Researcher: How can a binder cover exposed aromatic and aliphatic side chains while also suiting the charged and polar groups among them? That is the problem at this site, made of strands and loops, on the E3 ubiquitin-protein ligase MIB2-like from Hexacorallia.

The target sequence is: MYLLGCRVVRGPDWTWGDQDGGEGGVGTIFSTDTFSDGSPLKNQTVVVCWDTGQEAYYRLGLDEKYDLRILDSAPSGVCFEKVICDGCRQNPLLGTRWKCTDCDDYDLCTQCYNNEVHDLDHSFERHDHCKLQRYLKNIPYAYPLCIL

The starting design, a helical minibinder of 93 residues, is: SEEEREERRRRFEALARRLDELIREEGDDLLSLDESVQDDLMMIRFFVYQYLANGPEGVDVDEFRRRLEAIEDDLSPELAAVIRELLEIVESS

Modeller: Every structure and every effect on binding here comes from computed models of the complex, not from measurement.

Researcher: What happens with L41W and M43E, in the binder's second helix?

Modeller: The variant scores far below the start, with no reliable placement on the target. Binder L41 only grazes the target's own L41, while M43 rests against target L62 and D63. Glutamate could repel D63 and tryptophan could crowd its surroundings, but their effects cannot be separated.

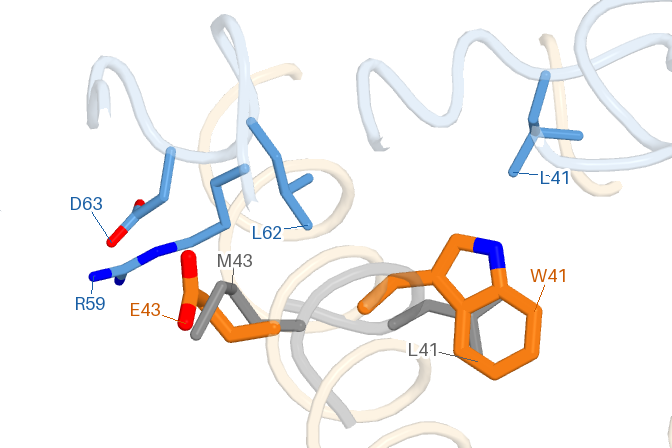
M43E and L41W on the earlier design's pose, with old side chains gray, new ones orange, and target L41, R59, L62 and D63 blue. Here and below, any dashes link polar atoms that lie close in one sampled model; the text goes by what most predictions agree on, which may be fewer bonds.

Researcher: And Q38N with M43Y, on the same helix?

Modeller: Predicted affinity is far lower, and the binding arrangement is uncertain. Binder Q38 only brushes target L41. A rigid tyrosine may fit against target L62 and D63 less well than flexible methionine, though shortening Q38 could also matter.

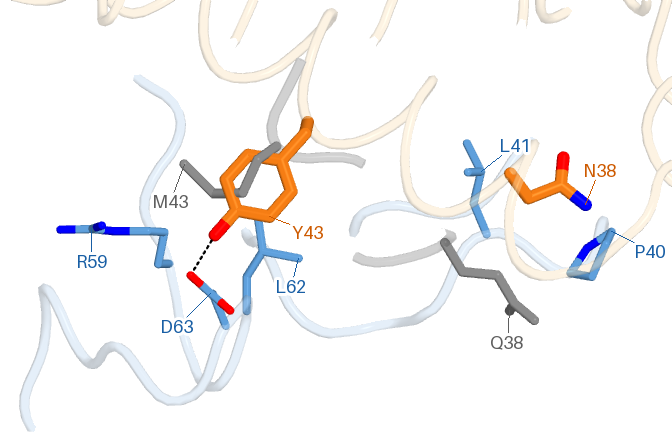
M43Y and Q38N, with target P40, L41, R59, L62 and D63.

Researcher: What does R67M do in the third helix?

Modeller: It comes out far behind in the prediction, without a dependable pose. Binder R67 forms a salt bridge with target D63. Methionine keeps much of the length but none of the charge, which suggests that the pairing matters.

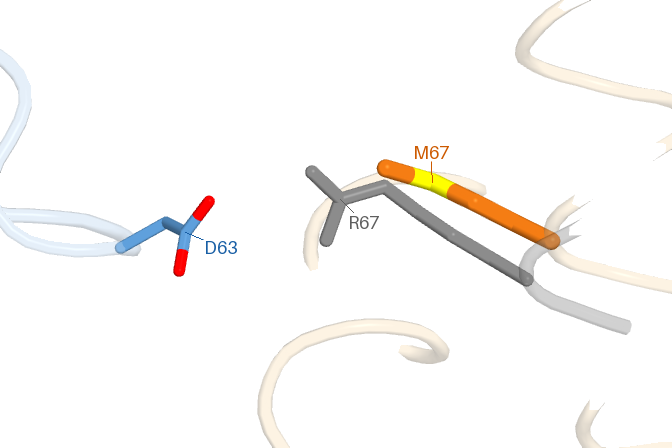
R67M, with target D63.

Researcher: How about L31A in the first helix with N54F in the second?

Modeller: That scores about level with the start, which remains the running best. A31 keeps leucine's contact with target P40 but loses target L41. F54 lies against target Q19, Q54 and A56, where asparagine hardly reaches the glutamines. Binder Q38 and A53 gain packing on target L41 and A56, respectively, while binder F46 loses target L62 and Q50 loses its hydrogen bond to target Y57. Gains and losses may cancel.

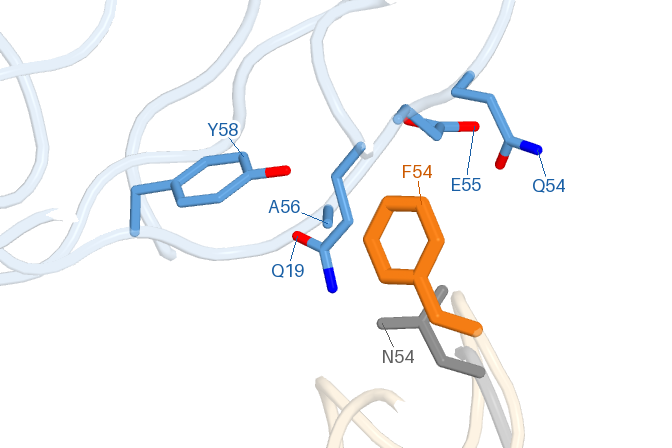
N54F, with target Q19, Q54, E55, A56 and Y58.

Researcher: What about I23A, in the first helix?

Modeller: It scores far below the running best, and no convincing complex emerges. Isoleucine meets the ring of target F35, and alanine is probably too short to cover that nonpolar surface.

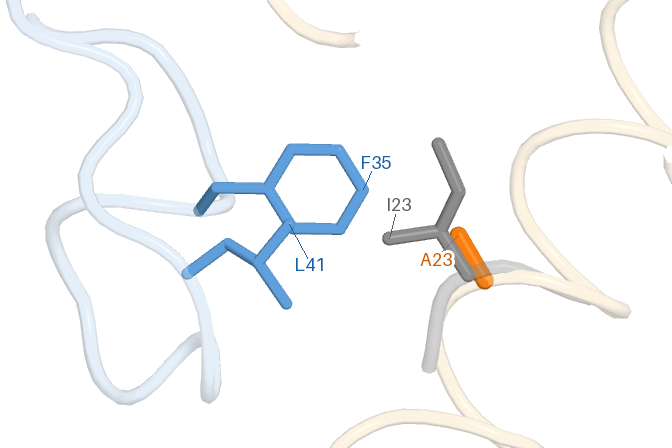
I23A on the earlier design's pose, with target F35 and L41.

Researcher: And M43Q together with R67H?

Modeller: The pair comes out far behind in the prediction, its position on the target unresolved. Both original residues contact target D63, and M43 also meets target L62. Glutamine is more polar than methionine, and histidine is shorter than arginine and mostly neutral, so either could be responsible.

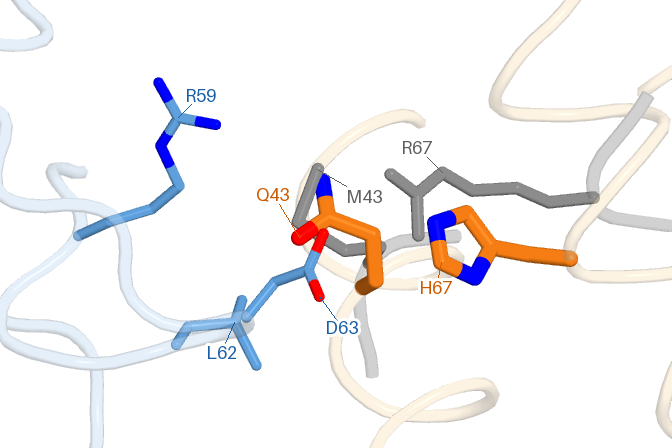
M43Q and R67H, with target R59, L62 and D63.

Researcher: How does Y49F fare, in the second helix?

Modeller: Predicted affinity is essentially unchanged, and Y49 stays. Either ring sits against target Y57, so the hydroxyl appears to add little.

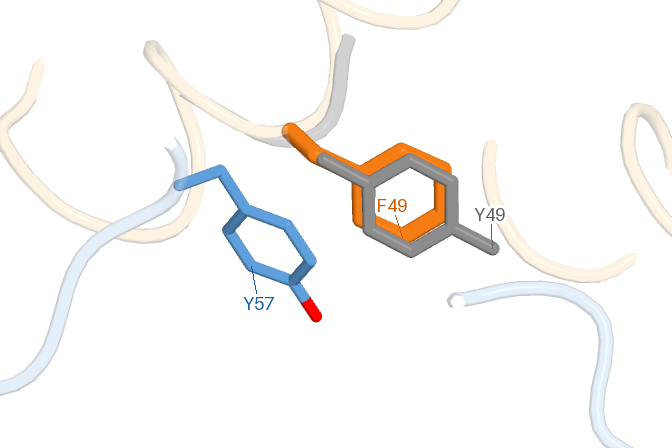
Y49F, with target Y57.

Researcher: What does I23P give?

Modeller: Much lower predicted affinity, with no trustworthy pose. Proline lacks isoleucine's reach toward target F35 and, having no backbone amide hydrogen, may also disrupt the first helix.

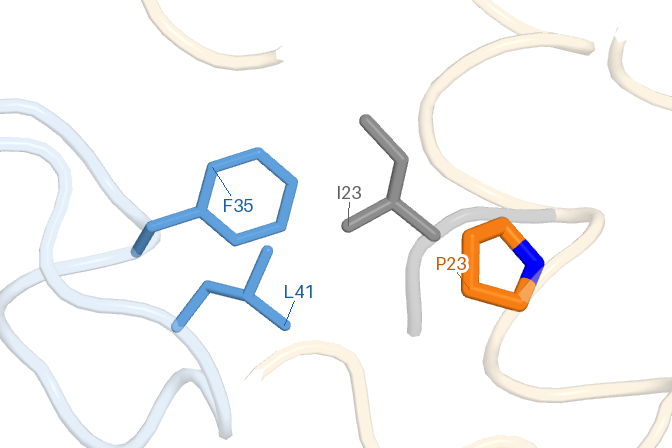
I23P on the earlier design's pose, with target F35 and L41.

Researcher: What about F46L with N54F, both in the second helix?

Modeller: This variant scores above the start and becomes the running best. L46 keeps target W16, Y57 and R59 but gives up phenylalanine's contacts with target Y58 and L62. F54 again covers target Q19, Q54 and A56. Binder R45 gains a salt bridge to target D37, although binder D20 now sits near that like charge. Binder Q38 gains target L41, and I23 loses target F35. A smaller residue at 46 may let the helix settle differently, but neither change can take the credit alone.

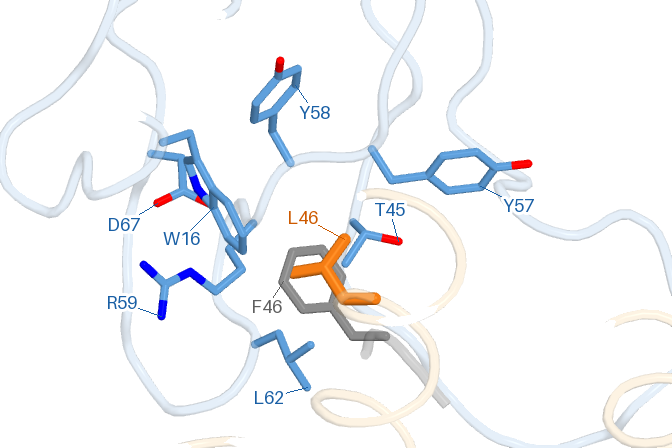
F46L, with target residues including W16, Y57, Y58, R59 and L62.

Researcher: And Q50D, on that helix?

Modeller: It falls far behind in the prediction and cannot be placed with confidence. Binder Q50 leans on target W16 and hydrogen bonds to target Q19 and the backbone of target Y57. Aspartate is shorter, charged and has no side-chain donor, so it probably cannot maintain that network.

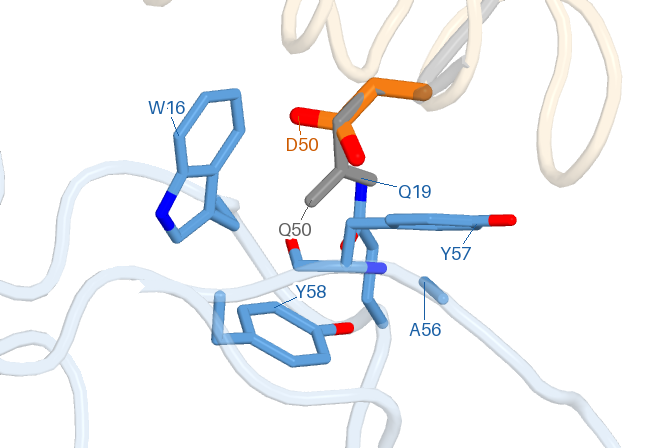
Q50D on the earlier design's pose, with target W16, Q19, A56, Y57 and Y58.

Researcher: What happens with G58N, in the loop after the second helix?

Modeller: Predicted affinity is higher, and the change is kept. Glycine only skims target W16 and Q19, whereas asparagine has a side chain to lay against W16, a plausible source of the gain. Binder I23 also regains target F35, which binder Y49 leaves. Target D37 loses both its unfavorable closeness to binder D20 and its salt bridge with binder R45.

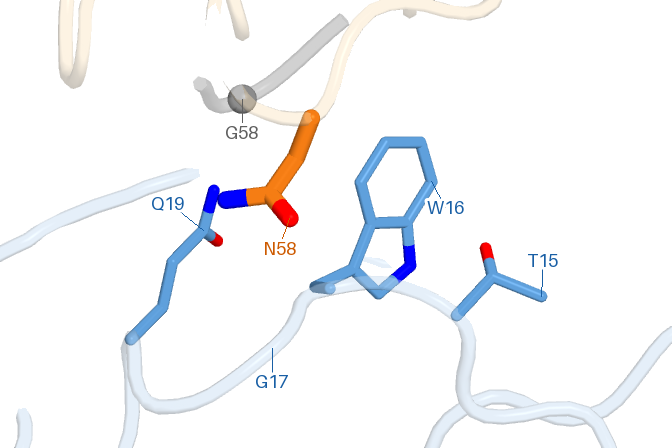
G58N, with target T15, W16, G17 and Q19.

Researcher: How do Q38E and Q50V fare together?

Modeller: They score far below the running best, with no settled binding mode. Valine cannot make Q50's side-chain hydrogen bonds to target Q19 and Y57, and glutamate puts a charge where Q38 meets nonpolar target L41. Both could contribute.

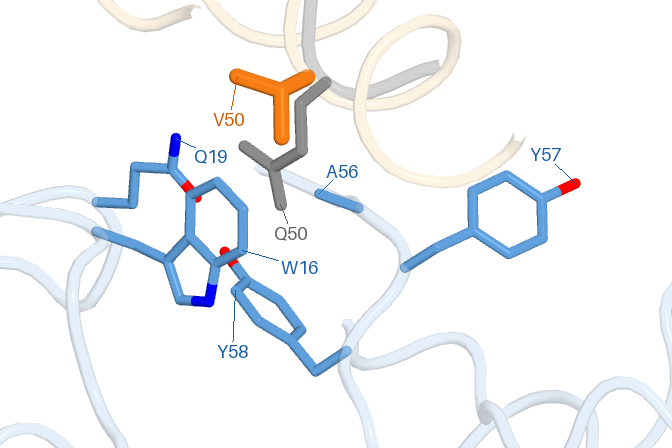
Q50V on the earlier design's pose, with target W16, Q19, A56, Y57 and Y58.

Researcher: What about M43Q alone?

Modeller: Predicted affinity is far lower, and the pose is unreliable. In the running best, M43 nestles against target R59, L62 and D63. Glutamine is similar in size, so this spot seems to need methionine's nonpolar character.

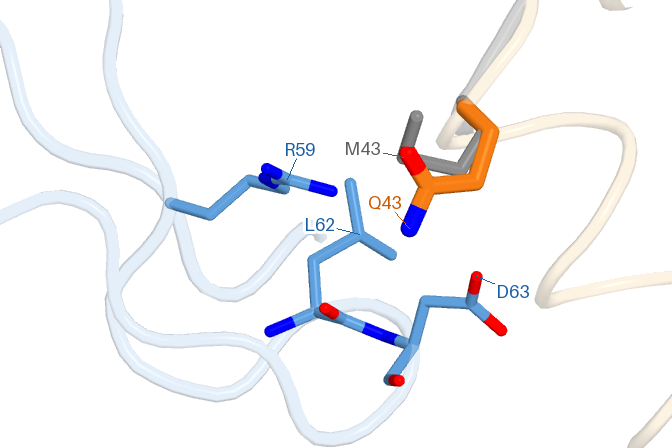
M43Q on the earlier design's pose, with target R59, L62 and D63.

Researcher: And R67M on the present running best?

Modeller: It comes out far behind in the prediction again. The salt bridge to target D63 disappears, M67 finds no consistent partner, and binder M43 loses D63 too. Arginine may therefore help hold the neighboring packing together.

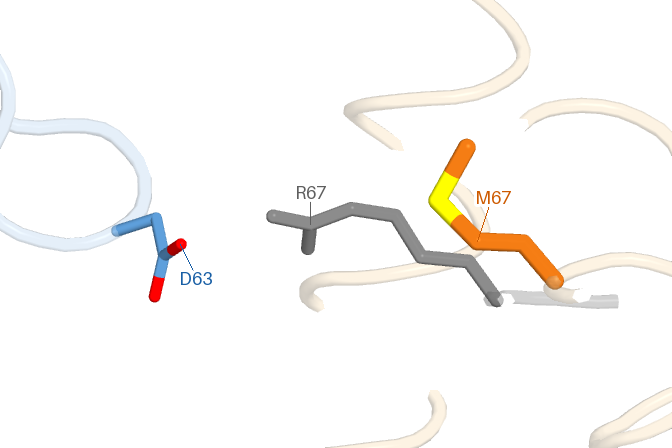
R67M, with target D63.

Researcher: What does F54S do?

Modeller: It scores below the running best. Serine touches target Q19 and hydrogen bonds to it, but lacks the ring's contacts with target Q54 and A56. Broad coverage appears to be worth more here than that bond.

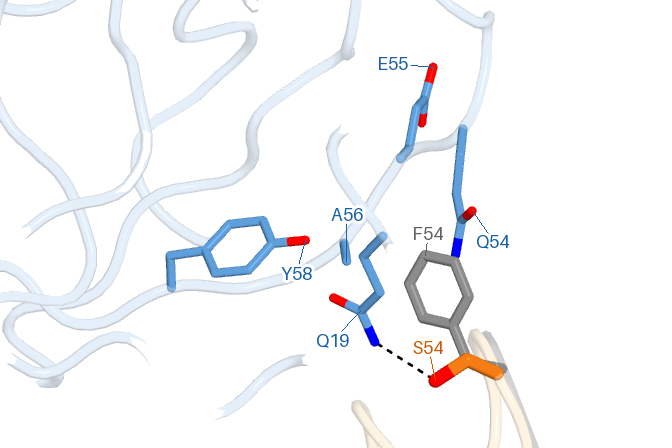
F54S, with target Q19, Q54, E55, A56 and Y58.

Researcher: How about D28S, in the first helix?

Modeller: The prediction is about even, so D28 stays. Both side chains make only glancing contact with target P40, which fits a peripheral position.

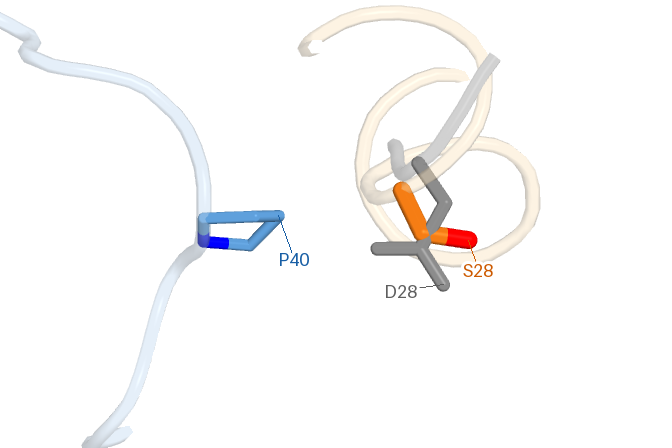
D28S, with target P40.

Researcher: And F47Y, in the second helix?

Modeller: It comes out far ahead in the prediction and becomes the running best. Both rings rest on target W16, so the local contacts do not explain the gain. Elsewhere, binder R45 and N58 gain hydrogen bonds to the backbones of target T34 and G17, respectively. Binder I23 reaches target P40, while Q38 leaves target L41. The binder may be seated a little differently overall.

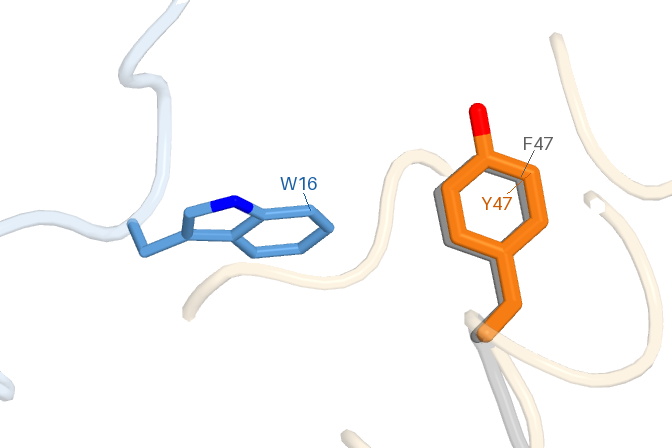
F47Y, with target W16.

Researcher: What about D20N, in the first helix?

Modeller: Predicted affinity is far lower, so D20 stays. Aspartate lies against target F35, whereas asparagine merely grazes target D37. Binder I23 loses target F35, P40 and L41. Binder L31, Q38 and Y49 pick up contacts on that patch, apparently without compensating. D20 may help position this target loop against I23.

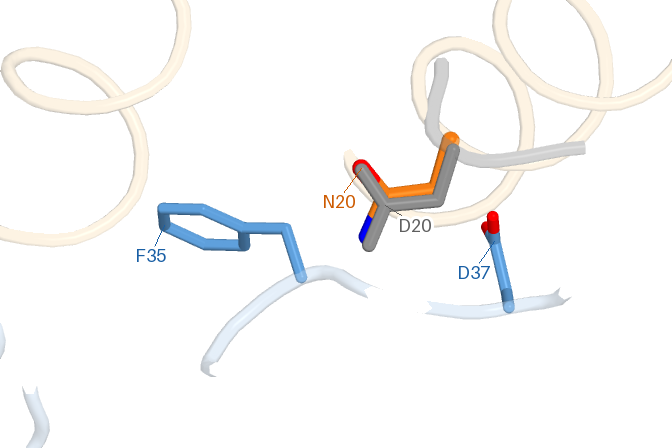
D20N, with target F35 and D37.

Researcher: Which design is best overall?

Modeller: The one carrying F46L, F47Y, N54F and G58N, which scores far above the start and has a confidently predicted interface.

Its sequence is: SEEEREERRRRFEALARRLDELIREEGDDLLSLDESVQDDLMMIRLYVYQYLAFGPENVDVDEFRRRLEAIEDDLSPELAAVIRELLEIVESS

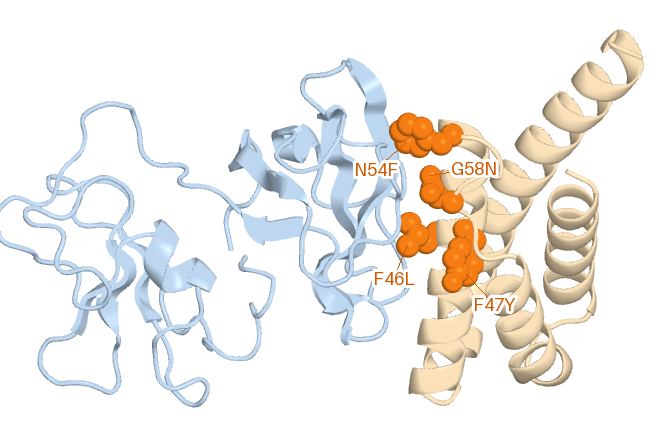
The whole final complex, with the target pale blue, the binder pale orange and the side chains changed by F46L, F47Y, N54F and G58N as orange spheres.

Researcher: So what does this target want from a binder?

Modeller: Around target W16 and Y57, the predictions favor packing combined with neutral hydrogen bonding groups: tyrosine at binder position 47, glutamine at 50 and asparagine at 58. They prefer phenylalanine to serine at 54, covering target Q19, Q54 and A56. Leucine fits at 46, though its evidence comes only alongside N54F.

Near target L62 and D63, they favor flexible, nonpolar methionine at binder position 43 and positively charged arginine at 67. On the target loop bearing F35, P40 and L41, they favor hydrophobic isoleucine at binder position 23, supported by aspartate at 20. Binder position 28 tolerates serine, and 49 tolerates phenylalanine.

The predictions argue against removing the charge at binder position 20 or 67, placing alanine or proline at 23, making 43 polar, or replacing the long amide at 50 with a short acid. Even a substitute of nearly the same size can be costly in predicted affinity when its charge or polarity differs.